Antibody substitutions against a MerR family regulator

A loop glutamate, close in sequence to a methionine and a phenylalanine on a helix, marks this site on a MerR family transcriptional regulator from Bacteroidota. The binder is an antibody Fv. All structures and outcomes here are computed predictions; no binding was measured.

Target: MSVSEKEETKKLFFTISEVSEMFELNASTLRFWEKEFELLKPSKNKKGNRTFTQKDIDYISKIVELVKQKGFTIQGAKEQLKKGGTGTQTLSNTAEVIAKLHSIKNKLIDLKDKI

Starting Fv: VH: QVQLTESGPGLVAPSQSLSITCTVSGFSLTDYFLHWVRQPPGKGLEWLVVIDSDGNTHYNSALKSRLSISKDNSKSQVFLKMNSLQTDDTAMYYCARFGLNSYWGQGTTLTVSS VL: DIELTQSPATLSVTPGDSVSLSCRASQSINQPLHWYQQKSHESPRLLIKYASALESGIPSRFSGSGSGTDFTLSINSVETEDFGMYFCQQSYSSPRTFGGGTKLEIK

Here is the predicted structure of the unmutated complex.
Amino acid sequence: MSVSEKEETKKLFFTISEVSEMFELNASTLRFWEKEFELLKPSKNKKGNRTFTQKDIDYISKIVELVKQKGFTIQGAKEQLKKGGTGTQTLSNTAEVIAKLHSIKNKLIDLKDKI
Amino acid sequence: QVQLTESGPGLVAPSQSLSITCTVSGFSLTDYFLHWVRQPPGKGLEWLVVIDSDGNTHYNSALKSRLSISKDNSKSQVFLKMNSLQTDDTAMYYCARFGLNSYWGQGTTLTVSS
Amino acid sequence: DIELTQSPATLSVTPGDSVSLSCRASQSINQPLHWYQQKSHESPRLLIKYASALESGIPSRFSGSGSGTDFTLSINSVETEDFGMYFCQQSYSSPRTFGGGTKLEIK
Repeated sequence: MSVSEKEETKKLFFTISEVSEMFELNASTLRFWEKEFELLKPSKNKKGNRTFTQKDIDYISKIVELVKQKGFTIQGAKEQLKKGGTGTQTLSNTAEVIAKLHSIKNKLIDLKDKI
Repeated sequence: QVQLTESGPGLVAPSQSLSITCTVSGFSLTDYFLHWVRQPPGKGLEWLVVIDSDGNTHYNSALKSRLSISKDNSKSQVFLKMNSLQTDDTAMYYCARFGLNSYWGQGTTLTVSS
Repeated sequence: DIELTQSPATLSVTPGDSVSLSCRASQSINQPLHWYQQKSHESPRLLIKYASALESGIPSRFSGSGSGTDFTLSINSVETEDFGMYFCQQSYSSPRTFGGGTKLEIK
């Protein structure tokens, strides 16, 4: 397999504006989460602008799921991410269960012949 | 529950202006971005503009000179204005909320015809 | 602007077939590539977000893969309700752009 075109994941850095676009989060929200979440520490380039890695993007996605989708407070999300030990295994299993319950609910709604 | 509803004039003469309103419910415009996207009949989707939760805007550069977006957070309304309409502006116009989830309105048809 | 090129323009298949739809970006965009389904006279419906994450309520026969410039939507065992248009969308860089679409139609 050619890997010359596959170096993008290691070399890709995202500006705060690009991350804002991806998640539809204001830059002010991202800066606030940077202060609140220990593992969200984007580096800064020579101009002083934040640069986000794929690891940062993945972490932000977890925060968004907890806070925006599941309704956790910031403090609750911080505790949930810590309970995953060195990772987020507990969170992943819980999210899978919730997703499965929603899938079952949607199937039951679809089985009704009226809306 | 999240709901978006577009309303607009339907039929407009060339060279005039379009004004369409997106009314939202189930969420606050102070928490989410709101987009406009259009679709000419039988064609693909074209992104037009976004207004973020703080009121900052970003426009499709090809249309920027003719587009304007604003909102009234207290009324849960987002407004799209497009000037100098031509027949190729005929399309379905959607408002949408993106991010982790995607919600679209039903769309409002604009026909530009003399 | 980032251009998204979808292929093929049309796929004619029989229910039960498995298919793959392609979306290629004009530059590398890593993960923020999304897939939508649009049936006649309806608004687009999100299927897959961030290349591979299945949206809540979407059947598991839909899956997405890819990164960088090449992305694929796969439908395992097409059902009659799956016929319609499929669009990709990128959210890596403003403006958000859409592919031209692939029409999935009954053979």

Heavy and light chain residues carry the prefixes H: and L:, and target residues carry none. Numbering is sequential along each chain.

In the starting model, E24 forms a salt bridge with L:R96, hydrogen-bonds to H:H35 and lies against H:F33 and H:F98. H:S53 and H:D54 hydrogen-bond to N26, while L:P32 and L:Y50 cover M22. Each variant is built on, and compared with, the best design so far, called the incumbent.

H:F33->Y/L:Y92->H/L:R96->S is predicted to impair binding. In the incumbent, H:F33 lies along E24, L25 and N26, L:Y92 meets F14, and L:R96 holds E24 and the E21 backbone. The variant cannot be placed reliably. Serine cannot supply the salt bridge, a plausible cost, but no substitution is isolated.

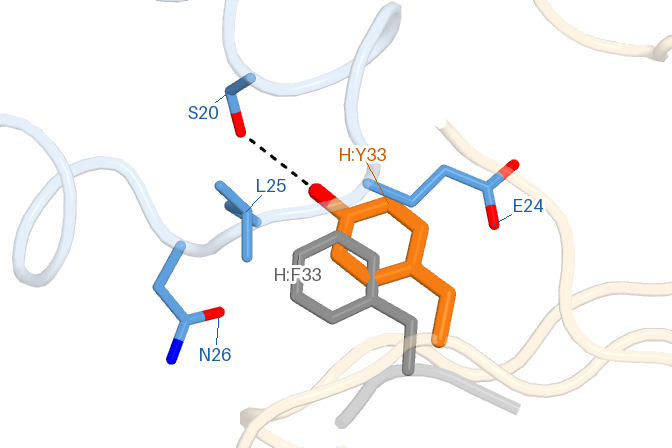
H:F33->Y beside S20, E24, L25 and N26, with the old side chain gray, the new one orange and target residues blue. These views use one predicted model apiece and draw its polar contacts as dashes; only those that persist from model to model count as bonds in the text.

H:D52->E/L:Q31->N is predicted to be tolerated, and the incumbent stays. H:D52 only grazes N26, whereas the longer glutamate approaches the like-charged E21. The shorter amide at L:31 loses the hydrogen bond to Q54. Neither apparent drawback shows in the outcome.

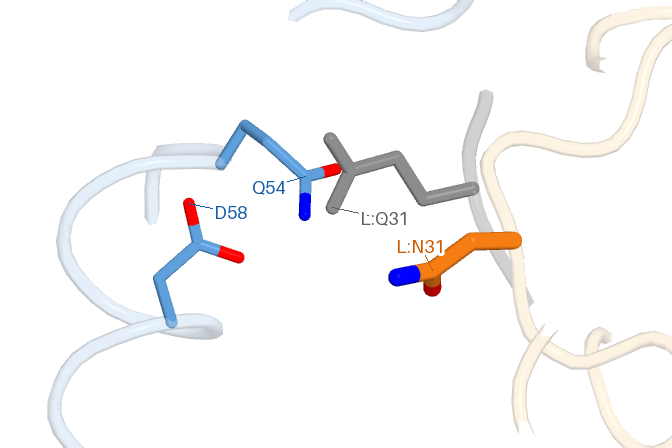
L:Q31->N near Q54 and D58.

L:P32->I/L:Y50->F/L:S91->E is predicted to leave binding about unchanged and is not kept. In a shifted pose, isoleucine reaches F23 as well as M22, and L:F50 exchanges the tyrosine's hold on M22 for F23 and V64. L:E91 brings negative charge near E24, which may offset the new nonpolar contact.

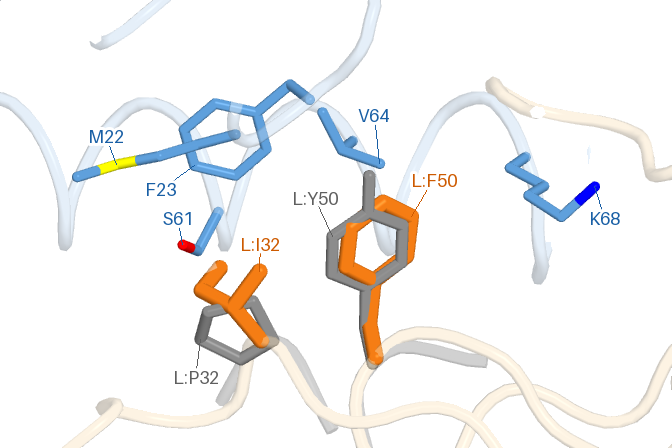
L:Y50->F and L:P32->I near M22, F23 and V64, with the old binder overlaid on the new pose.

H:N101->D/L:Q31->Y is predicted to be neutral, so the incumbent stands. The pose moves, and both the faint contact of H:N101 with Q69 and the bond from L:Q31 to Q54 disappear. Neither new side chain engages the target steadily, suggesting that those contacts contribute little.

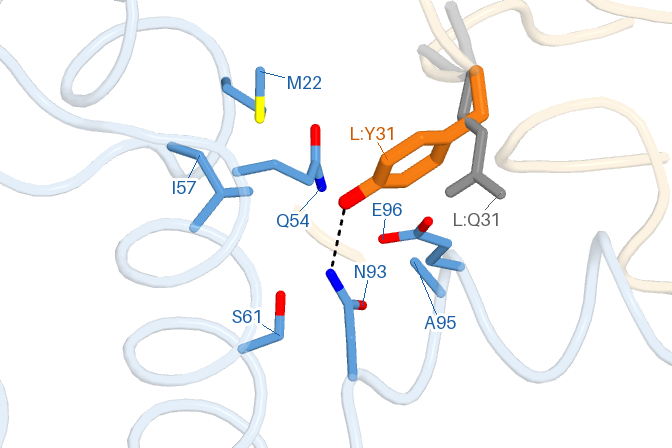
L:Q31->Y near Q54, I57 and S61, with the old binder overlaid on the new pose.

H:F33->L/L:Y50->T/L:Y92->K is predicted to be damaging. It removes the rings that rest on the E24 loop, M22 and F14. Lost aromatic surface is a reasonable explanation, although the variant's placement is too uncertain to show new contacts.

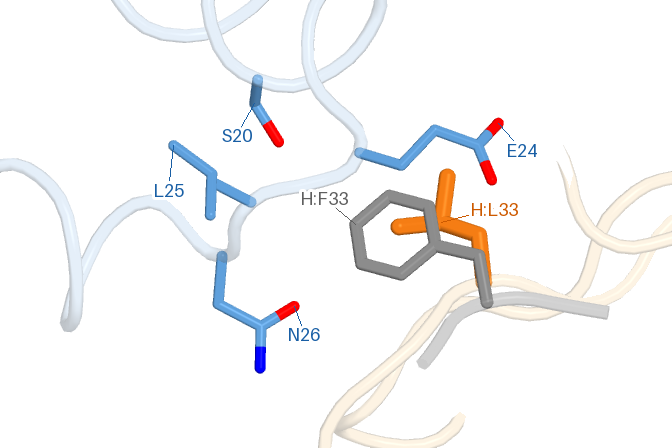
H:F33->L near E24, L25 and N26, overlaid on the earlier pose.

H:D52->R/L:Y92->V is predicted to improve binding greatly and becomes the incumbent. Where tyrosine met F14, the compact valine in CDR-L3 fits against K11, F14 and E18. The pose shifts, bringing H:D54 against N26 and adding a hydrogen bond between the backbones of L:S91 and M22. H:R52 only brushes E21 and N26, though its charge may suit this acidic surface. Either substitution could be responsible.

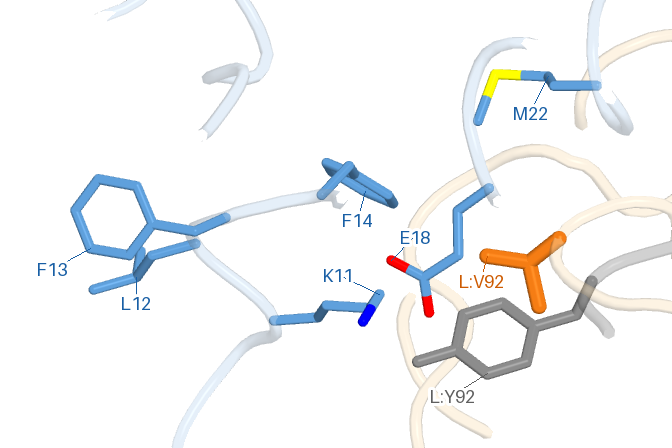
L:Y92->V among K11, F14, E18 and M22.

H:F33->E/L:V92->Q is predicted to impair binding severely. No dependable pose emerges. An acid replacing the ring beside E24 would probably be repelled, and polar glutamine may be a poor substitute for valine against F14.

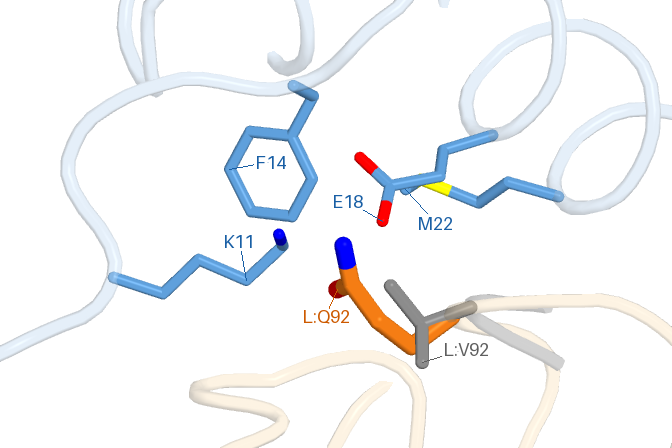
L:V92->Q near K11, F14 and E18, overlaid on the earlier pose.

H:F98->Y/H:L100->F, both in CDR-H3, is predicted to be very damaging. Either ring at H:98 just skims E24, while H:F100 retains only V64 from leucine's contacts with V64, E65 and Q69. As the pose shifts, L:S94 bonds to E21, but L:S91 loses its M22 bond and L:V92 leaves K11 and F14. Part of the cost may therefore arise in the light chain.

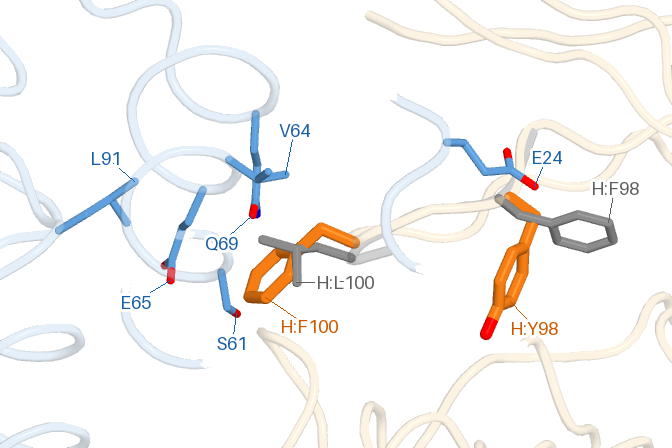
H:L100->F and H:F98->Y near E24, V64, E65 and Q69.

For H:F33->V/H:R52->K/H:S53->T, the prediction is greatly impaired binding. Valine keeps E24 but not the ring's contacts with L25 and N26, lysine finds no steady partner, and threonine preserves the N26 hydrogen bond. The altered pose also loosens H:D54 from N26 and draws L:V92 off K11 and F14. Keeping each side chain's chemical class appears insufficient here.

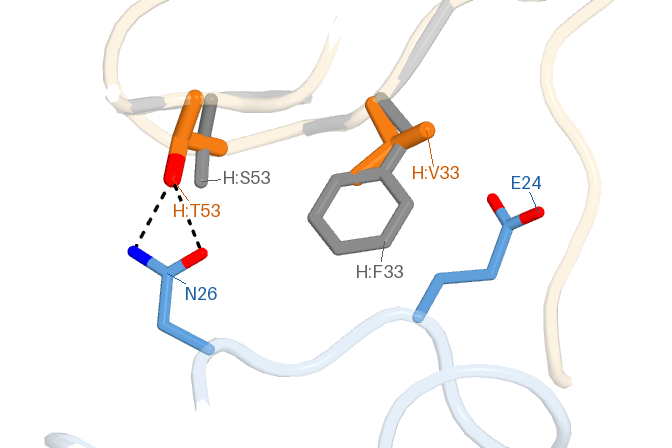
H:F33->V and H:S53->T beside E24 and N26, with the old binder overlaid on the new pose.

L:Q31->F/L:P32->F is predicted to be advantageous and is carried forward. In CDR-L1, glutamine hardly reached Q54 and proline met only M22. Now L:F31 lies on F23, I57 and S61, and L:F32 on M22, F23 and I57, plausibly burying this largely hydrophobic patch. In the new pose H:R52 hydrogen-bonds to S17 and S20, and H:F33 trades L25 for S20. The H:D54 packing on N26 and the L:S91 backbone bond to M22 are lost.

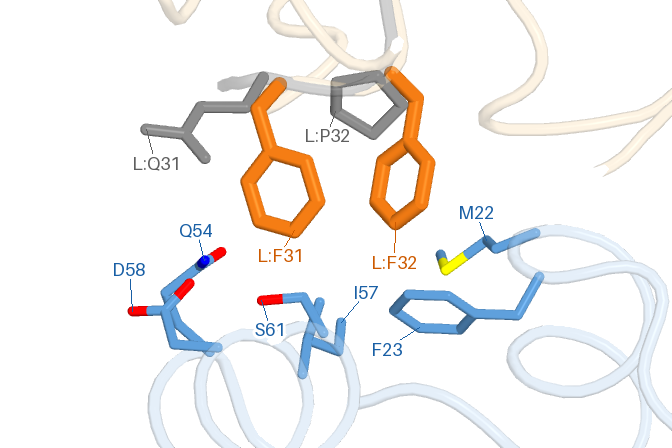
L:Q31->F and L:P32->F near M22, F23, I57 and S61, with the old binder overlaid on the new pose.

H:D31->N/H:S53->D/H:F98->I is predicted to be strongly damaging. In the incumbent, H:D31 is marginal, H:S53 bonds to N26 and H:F98 flanks E24. Without a trustworthy pose, the cause is unclear; an acid beside N26 and the missing ring are both candidates.

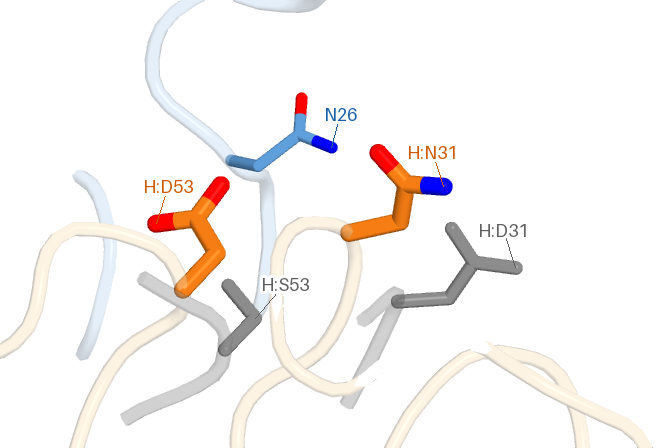
H:S53->D and H:D31->N around N26.

H:G99->E/L:R96->Q is predicted to impair binding sharply. L:R96 pairs with both E21 and E24 in the incumbent, and H:G99 sits at the edge of F23 and E24. The variant's position is unresolved, but removing a positive charge and adding a negative one probably conflicts with these glutamates.

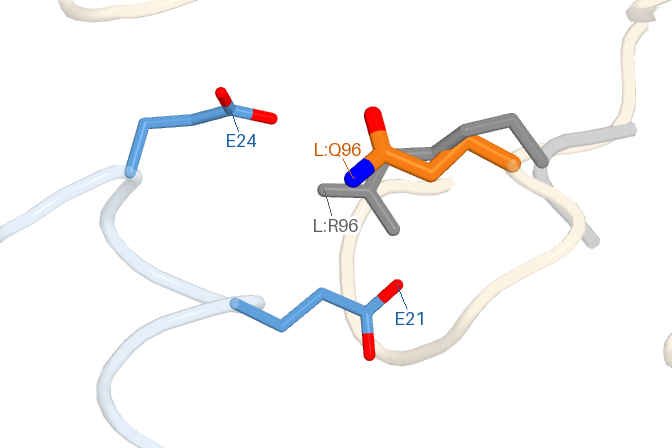
L:R96->Q beside E21 and E24, overlaid on the earlier pose.

H:R52->T/L:S28->Y is predicted to be damaging. Threonine gives up arginine's hydrogen bonds to S17 and S20, and the pose moves, breaking the salt bridge from L:R96 to E21. Tyrosine reaches K10 where serine grazed E8, and H:D54 bonds to N26, but these gains apparently fail to compensate.

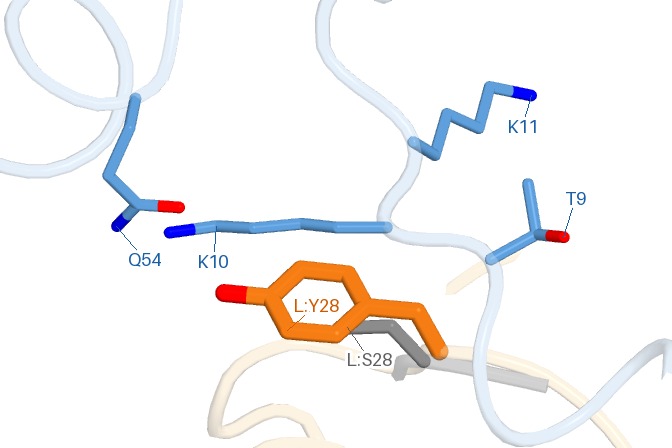
L:S28->Y near T9, K10 and K11, with the old binder overlaid on the new pose.

With L:F32->S/L:R96->M, binding is predicted to be heavily impaired. Serine abandons F23 and I57 and scarcely reaches M22, while uncharged methionine loses the salt bridges to E21 and E24. H:R52 turns from S17 and S20 to E21. Hydrophobic cover and charge pairing go together, so their costs cannot be separated.

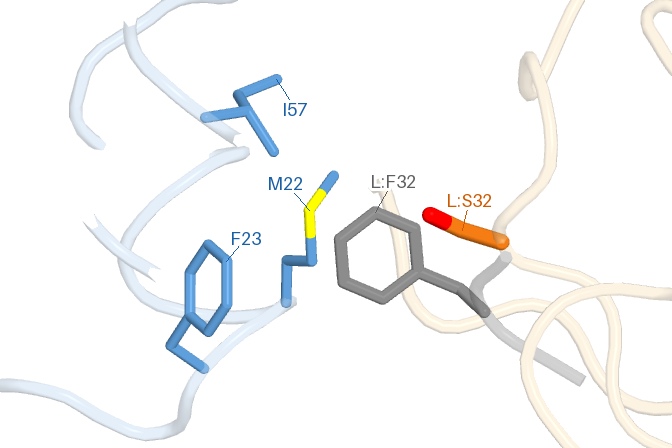
L:F32->S facing M22, F23 and I57.

H:L100->F/L:N30->Q/L:V92->F is predicted to improve binding and takes over as incumbent. H:F100 adds V64 to leucine's K68 and Q69, L:F92 adds F14 to valine's M22, and L:Q30 keeps the Q54 hydrogen bond. E21 switches its salt bridge from L:R96 to H:R52 and bonds to H:H58, while H:R52 releases S20 and L:F31 leaves I57. Broader nonpolar contact may explain the gain. H:F100 fared badly earlier alongside H:Y98, so its effect may depend on context.

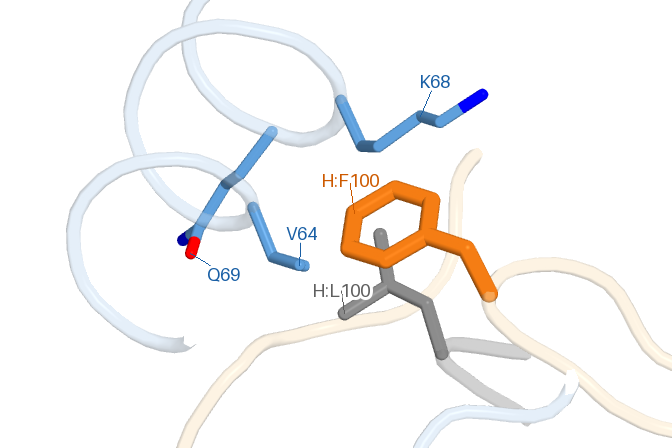
H:L100->F against V64, K68 and Q69.

H:F98->L/H:N101->D/L:A53->S is predicted to be tolerated but is not adopted. Leucine touches E24 more lightly than phenylalanine, H:101 remains disengaged, and L:S53 only skirts E65 and Q69. L:Y50 gains contact with F23. A ring at H:98 thus seems dispensable in this setting.

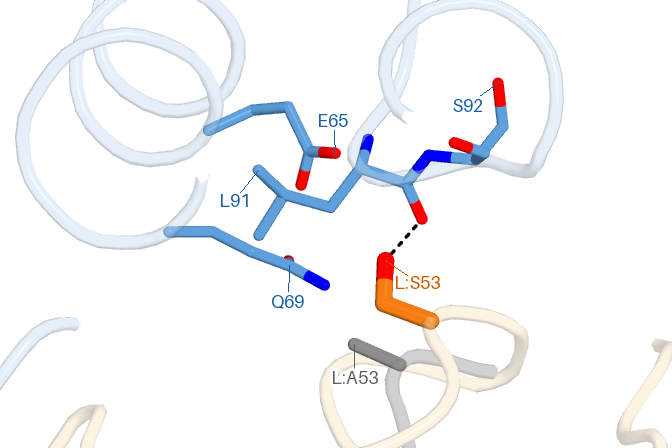
L:A53->S near E65 and Q69.

The best design overall carries H:D52->R/H:L100->F/L:N30->Q/L:Q31->F/L:P32->F/L:Y92->F. Together these are predicted to improve binding greatly over the start, with moderate confidence in the modelled interface.

Final Fv: VH: QVQLTESGPGLVAPSQSLSITCTVSGFSLTDYFLHWVRQPPGKGLEWLVVIRSDGNTHYNSALKSRLSISKDNSKSQVFLKMNSLQTDDTAMYYCARFGFNSYWGQGTTLTVSS VL: DIELTQSPATLSVTPGDSVSLSCRASQSIQFFLHWYQQKSHESPRLLIKYASALESGIPSRFSGSGSGTDFTLSINSVETEDFGMYFCQQSFSSPRTFGGGTKLEIK

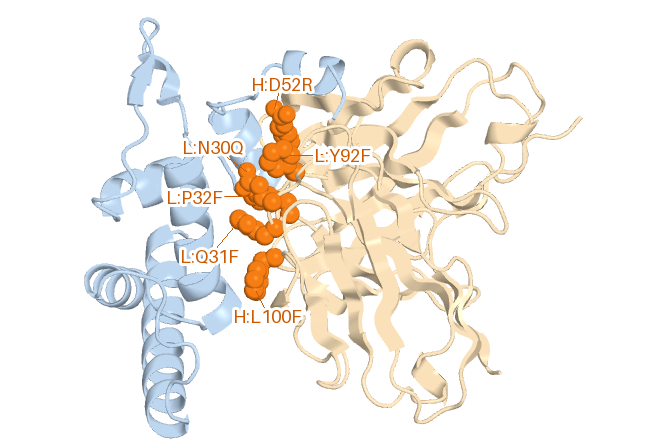
The whole final complex, with the target pale blue, the binder pale orange and side chains that differ from the start as orange spheres.

The predictions favor positive charge and hydrogen-bonding groups facing the target's glutamates: L:R96 and H:H35 at E24, and H:R52 and H:H58 at E21. Alongside them, H:F33 covers S20 and E24, a small hydroxyl at H:53 meets N26, and an amide at L:30 meets Q54. They also favor broad nonpolar cover, with phenylalanines at L:31, L:32 and L:92 over F14, M22, F23 and I57, and leucine or phenylalanine at H:100 near V64, K68 and Q69.

The changes to avoid are removing either arginine, replacing H:F33, and putting serine at L:32 or histidine, lysine or glutamine at L:92. New acids near E21, E24 or N26 appear only in neutral or damaging variants. Because every variant combines substitutions, these preferences for individual positions remain inferences.